User: The target is a bacterial JAB domain-containing protein.

Target sequence: MSCSSRLWRQGLTELRRRGKNRHESGAFLLGHQEGSKRRISKFIYYDDLDPHCLDTGIVVLDGSVFGKLWKICRDVDMKVIADVHTHPGIPLQSFTDRANPMIGVPGHIAIIVPDLARRIVGAEELGVYEYLGNHRWKAYLKKDVPRFFYIGMWS

Starting minibinder: MRPLTEEERKRNNRRQYESLIAFLEEDYPDDPEAQEFVAELKQIIRDDEDDDDLLEEVHAFLNEFVSR

The predicted pose of the binder on its target:
Amino acid sequence: MSCSSRLWRQGLTELRRRGKNRHESGAFLLGHQEGSKRRISKFIYYDDLDPHCLDTGIVVLDGSVFGKLWKICRDVDMKVIADVHTHPGIPLQSFTDRANPMIGVPGHIAIIVPDLARRIVGAEELGVYEYLGNHRWKAYLKKDVPRFFYIGMWS
Amino acid sequence: MRPLTEEERKRNNRRQYESLIAFLEEDYPDDPEAQEFVAELKQIIRDDEDDDDLLEEVHAFLNEFVSR
């Protein structure tokens, strides 16, 4: 899975802004899959789909946003590749995160950004999780993240 | 920062199915595959047969269907 450095930096800047330095924020990550390669090309921020999803301090999406999500995917001819959200601290999945995949498809990727995205972090500082179905996840942490998720100028 | 109750999660899934039905009926009214899926979603809502495996199948269908 890959994302350009420009797009990733823009995405983190938006996540920080939407979190107002005090609460979580998040986005769906759209893109294309070519064989085993998945390239992220677009962020769809949760609070653009559901203006109230951040009101409690964690991400809670209303189910009615999914019709909007899939319409966007059709209109831009992209798939949902991953999702991203911020944590106040370390980038570890909570019990709630593990129990509630945003997209419940085996192979879906959940990304967690530390410190409410207050700084631009590299791949080794992310939590990256692959959904395996049945509320099971594979974690890619630290040095394993760049081998799985490439953030680069030519990605 | 509590998990959704089972009742809250079930209501949220129903709202998701209703939004998907609306999307598929509006944007794919003459697509036989889409309308077959609409019929399945309507049956799930009518008979209250929702579960986690079904939601995963719904996501898998749509992620492939809308961006072919």

Model: All structures and binding changes discussed here are computed predictions, not measurements.

User: The binder's S67 lies against target M78 and hydrogen-bonds to K79. What does S67→V do?

Model: It is predicted to be advantageous and becomes the reference, the best design so far. Valine gives up the hydrogen bond but rests against target D77, M78 and K79, probably fitting their nonpolar portions better.

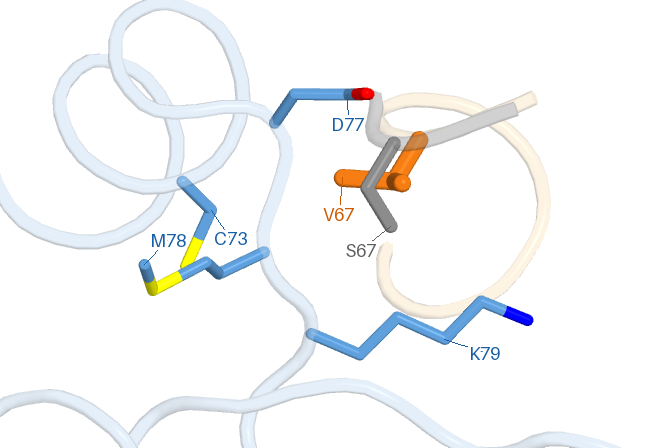
S67→V beside target M78 and K79, with the old side chain gray, the new one orange and target residues blue. The close-ups each come from a single predicted structure, whose polar contacts are dashed; the discussion ignores those that don't recur across predictions.

User: What about E56→Q + L62→F in helix 3? E56 contacts target G104 and hydrogen-bonds to Y131, while L62 meets target W70.

Model: This candidate is expected to be a much weaker binder and is dropped. Q56 loses the hydrogen bond, F62 contacts target W70 and C73, and binder N63 comes off W70. Crowding is plausible, but this pair alone cannot assign blame.

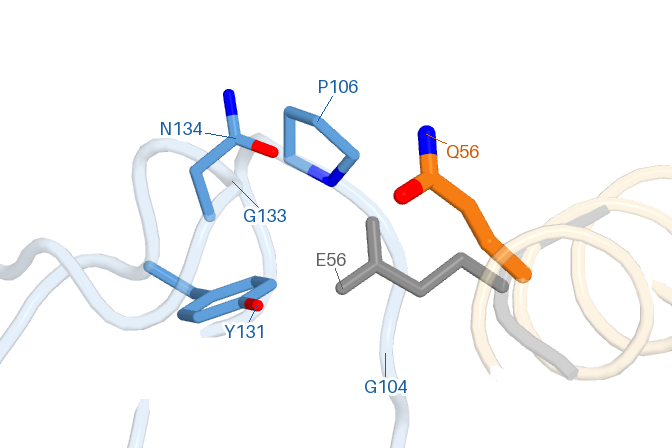
E56→Q near target G104, P106 and Y131.

User: And M1→F + D53→Y? The terminal M1 rests on target I58 and T96, and D53 grazes target N134.

Model: The pair is predicted to be neutral, so the reference stays. F1 meets target Y46, V59, H85 and M102, and its backbone hydrogen-bonds to E24, while Y53 finds no lasting partner. The contacts don't explain the lack of gain.

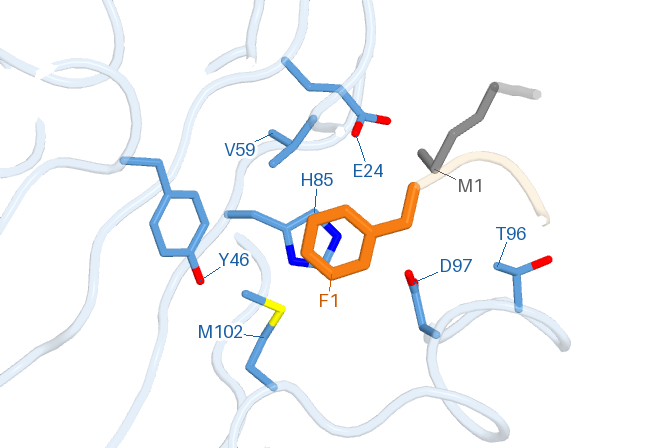
M1→F near target Y46, V59 and H85, with the old binder laid onto the new pose.

User: How does D47→L + N63→Q fare? D47, in helix 2, has no stable target contact, and N63 touches target W70.

Model: The calculation favors it, and both edits enter the reference. Q63 keeps target W70, adds K79 and hydrogen-bonds to the V80 backbone, while L47 stays off the interface. The longer amide's reach may be responsible, though neither edit is isolated.

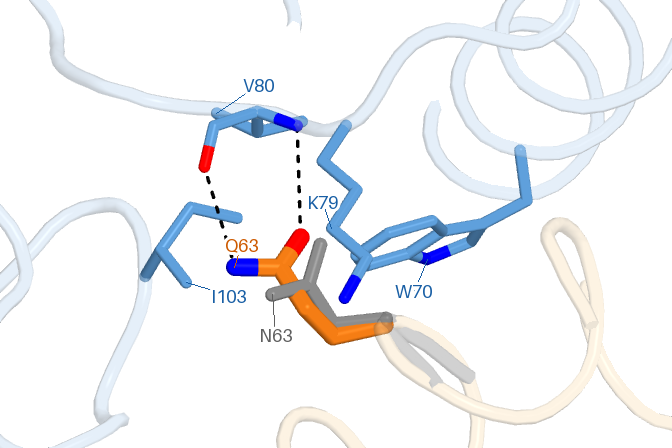
N63→Q among target W70, K79 and V80.

User: P3, in the binder's opening loop, only brushes target T96. What happens with P3→E?

Model: No real change is predicted, and proline stays. Glutamate also just brushes T96, apparently finding no partner for its charge.

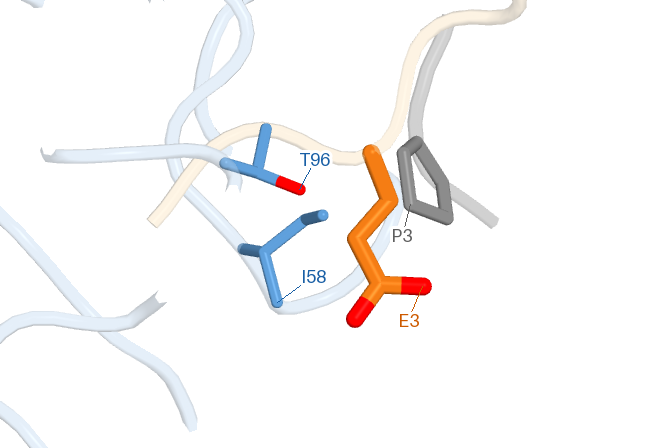
P3→E near target I58 and T96.

User: In that loop, R2 and L4 lightly touch target I58 and V60, respectively. What about R2→E + L4→G?

Model: This is predicted to be severely damaging and is discarded. No reliable bound arrangement emerges, so contacts cannot explain it. The charge reversal, glycine's flexibility or both might unsettle the loop.

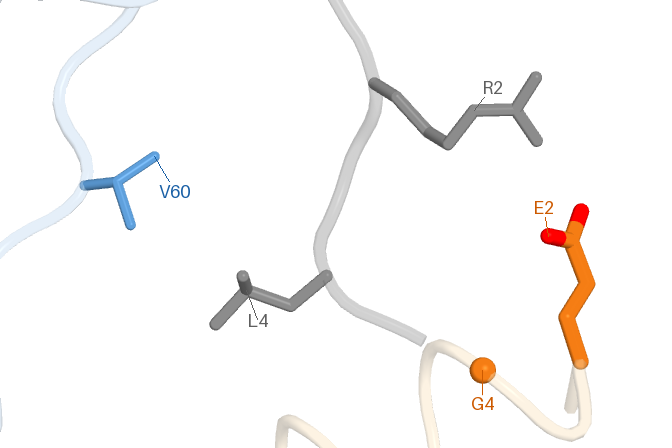
R2→E + L4→G near target V60, with the variant laid onto the earlier pose.

User: And P3→F + E56→M? P3 skims target T96, and E56 engages target G104 and Y131.

Model: The pair is predicted to be tolerated, without displacing the reference. F3 still skims T96, M56 lies against target G104 and P106, and binder D27 stops packing against target R74. The Y131 hydrogen bond seems dispensable.

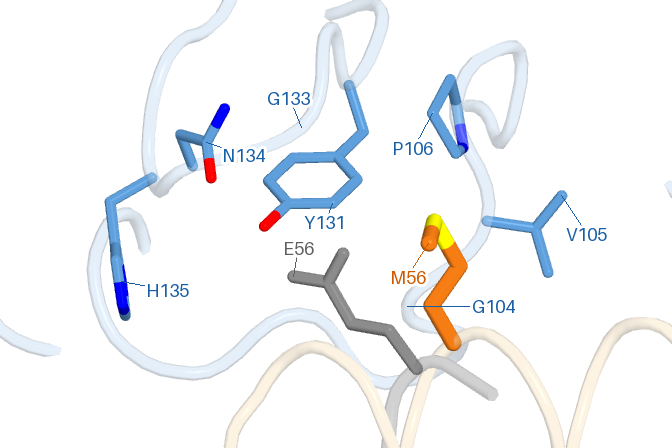
E56→M beside target G104, P106 and Y131.

User: H59 sits against target I103 and hydrogen-bonds to the G104 backbone. What does H59→Q do?

Model: Predicted binding is about the same, so histidine remains. Glutamine keeps both contacts and adds a bond to the target's M102 backbone, but binder Q63 loses its bond to V80. These changes may cancel.

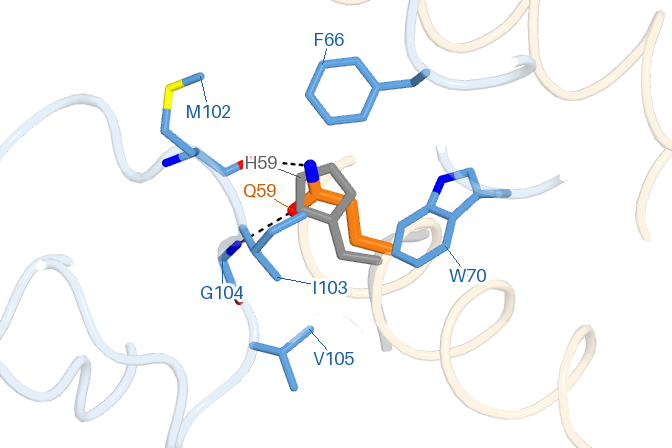
H59→Q beside target M102, I103 and G104.

User: L20, in helix 1, packs against target F66 and W70. How about L20→V?

Model: This candidate is expected to be a stronger binder and becomes the reference. Valine only grazes W70, but binder P3 now packs against target T96, and binder Q63 against target V80. A smaller side chain may let the rest of the binder settle better.

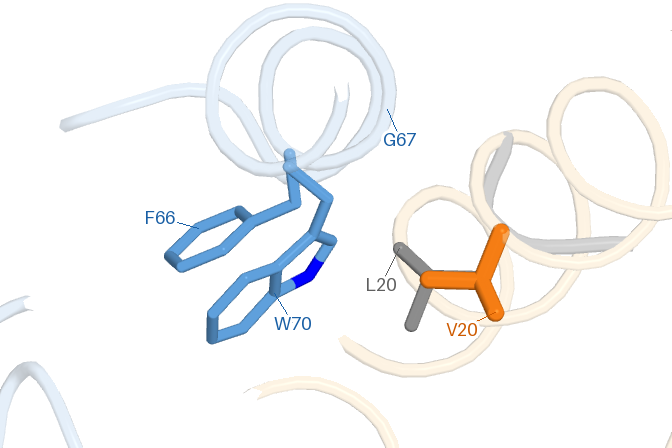
L20→V facing target F66, G67 and W70.

User: D52, in helix 3, hardly reaches target H135. What comes of D52→Q?

Model: It is predicted to be neutral and is not kept. Glutamine does lie against H135, suggesting that this contact adds little.

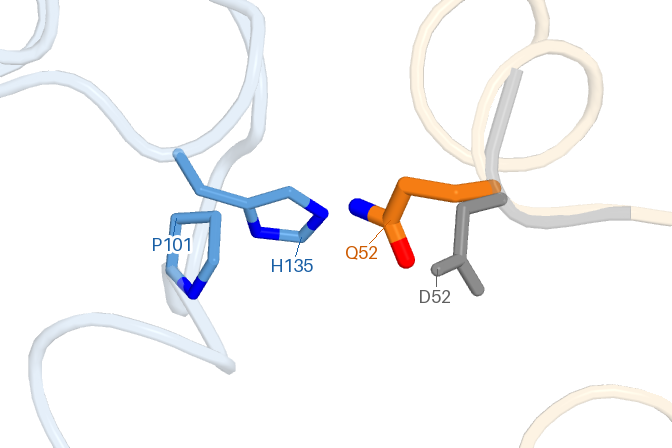
D52→Q near target P101 and H135.

User: What about V20→F, where valine just grazes target W70?

Model: The calculation disfavors it, so valine stays. Phenylalanine contacts target F66 and W70, but binder S19 loses its bond to the target's G63 backbone, and binder V66 leaves W70. Together with leucine, this suggests that bulk here costs a better fit elsewhere.

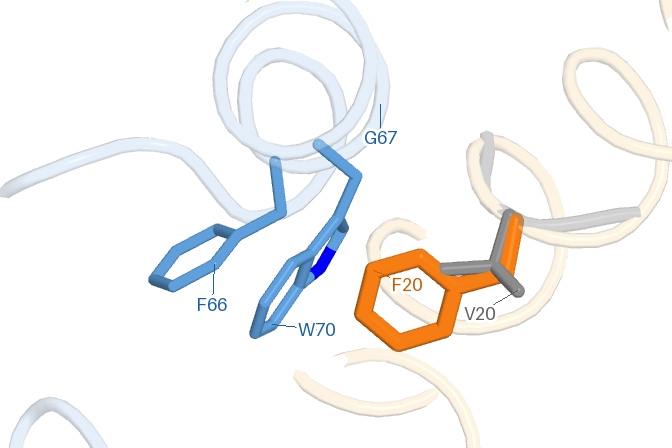
V20→F facing target F66, G67 and W70.

User: And E56→Q alone? E56 still contacts target G104 and hydrogen-bonds to Y131.

Model: It is predicted to be tolerated, with no gain to carry forward. Q56 rests on target G104 and P106 without the hydrogen bond, and binder V66 loses target W70. This points to L62→F as the likelier problem in the earlier pair, although the reference has since changed.

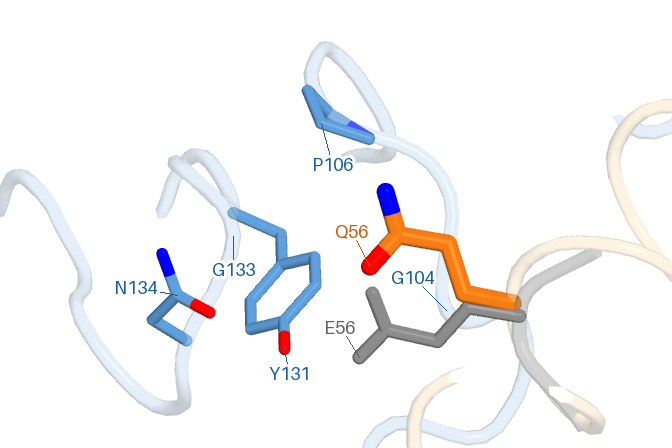
E56→Q beside target G104, P106 and Y131.

User: Y28, in a binder loop, makes glancing contact with target R74. What does Y28→D do?

Model: The calculation shows no clear preference, and tyrosine stays. D28 forms a salt bridge with R74, while binder D27 switches its bridge from R74 to target K71 and binder P3 loosens from T96. The rearrangement probably offsets the new charge pair.

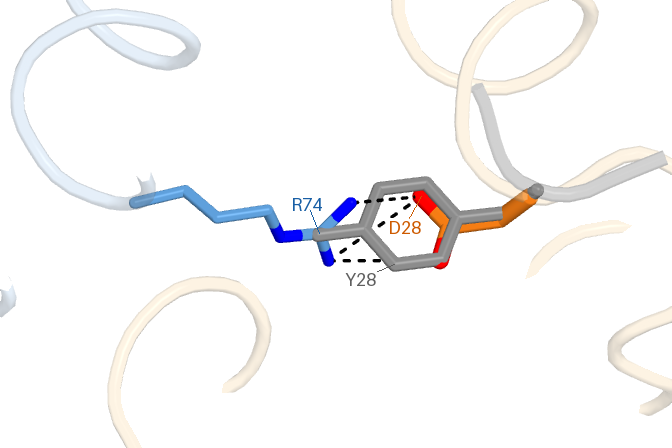
Y28→D beside target R74.

User: L62 leans on target W70. How does L62→H fare?

Model: It is predicted to be strongly deleterious and is dropped, with no dependable pose to inspect. Considering the phenylalanine candidate too, this spot likely prefers an aliphatic side chain to a rigid or polar ring.

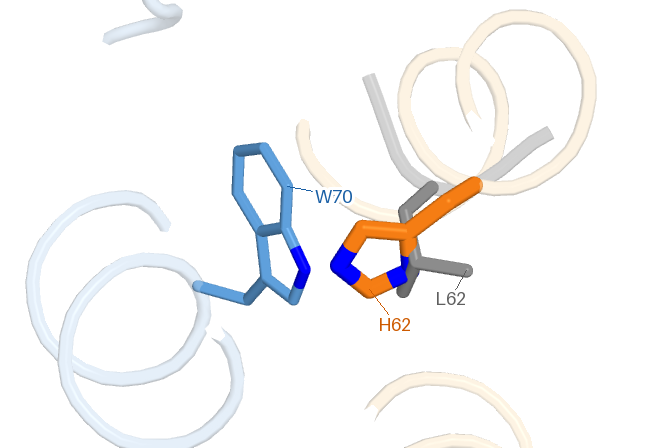
L62→H near target W70.

User: M1 now only skirts target T56, G57 and I58. What about M1→Q?

Model: Similar binding is expected, leaving the reference unchanged. Glutamine makes only faint contacts, including target E24, H85 and T96. As with phenylalanine, the side chain at this terminus seems to matter little.

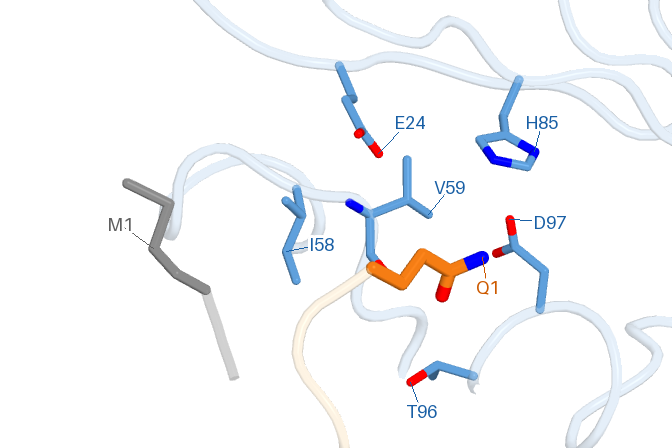
M1→Q near target E24, H85 and T96, with the old binder laid onto the new pose.

User: F23, in helix 1, lies against target W70 and K71. What happens with F23→Y?

Model: The edit is predicted to be neutral and is not adopted. Tyrosine keeps both contacts, binder D27 moves its salt bridge from target R74 to K71, and the backbone of binder V66 bonds to R74. The shared ring presumably does the work.

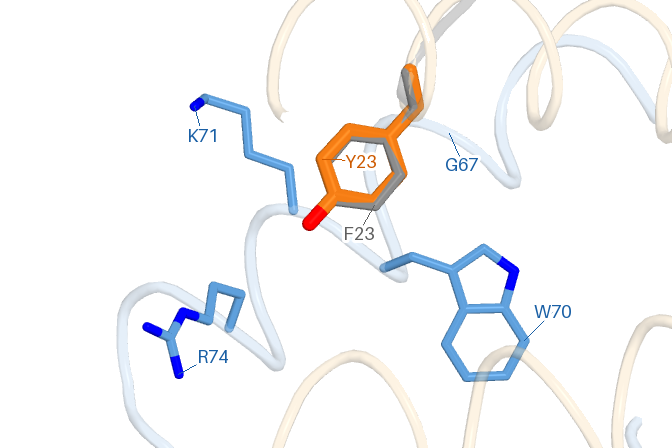
F23→Y beside target W70, K71 and R74.

User: And F23→S, at that same contact with target W70 and K71?

Model: A far weaker binder is expected, so phenylalanine stays. Serine loses both contacts and merely brushes target G67. Binder S19 shifts a hydrogen bond from target G63 to S64, and binder Y28 settles against target R74. A small polar group probably cannot replace a ring covering tryptophan and lysine's hydrocarbon stem.

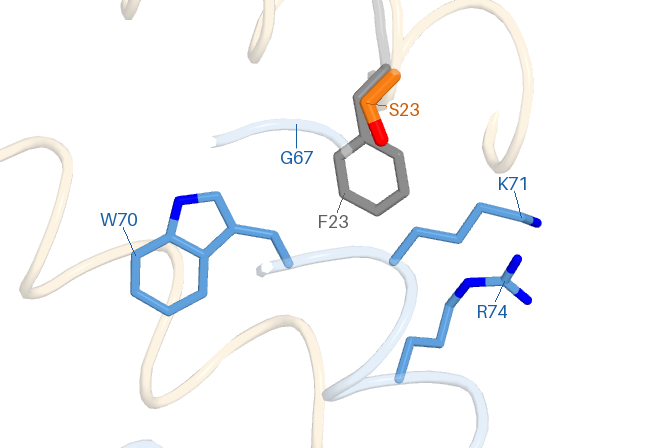
F23→S beside target G67, W70 and K71.

User: Which design comes out best, and what does this target want?

Model: The best carries L20→V + D47→L + N63→Q + S67→V and is expected to be a much stronger binder than the starting design.

Its sequence: MRPLTEEERKRNNRRQYESVIAFLEEDYPDDPEAQEFVAELKQIIRLDEDDDDLLEEVHAFLQEFVVR

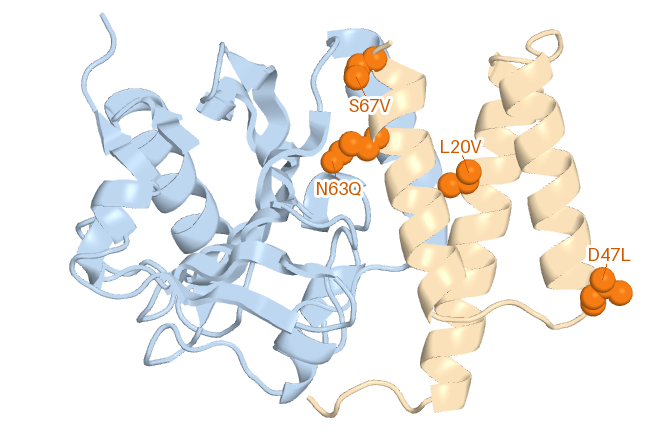
The final complex, with the target pale blue, the binder pale orange and side chains that differ from the start as orange spheres.

The predictions favor an interface built by binder helices 1 and 3 around target W70. They prefer an aromatic ring at binder position 23, leucine at 62 and a compact valine at 20. Valine at 67 suits the target's D77 to K79 stretch. Glutamine at 63 reaches the target's V80 backbone, though its benefit is seen only alongside D47→L.

Polar contacts surround this core. Binder N12, S19 and H59 hydrogen-bond to target backbone, while binder R15, D27 and E64 pair with target D62, R74 and K79, respectively. Of these, only position 59 is varied, and it accepts glutamine. Binder positions 1, 3, 28, 52, 53 and 56 tolerate the replacements tried without predicted gain.

The calculation disfavors bulk at 20, loss of the ring at 23, histidine and probably phenylalanine at 62, and the combination R2→E + L4→G. It appears to reward a side chain that lets the whole interface fit more than one that simply touches more of the target.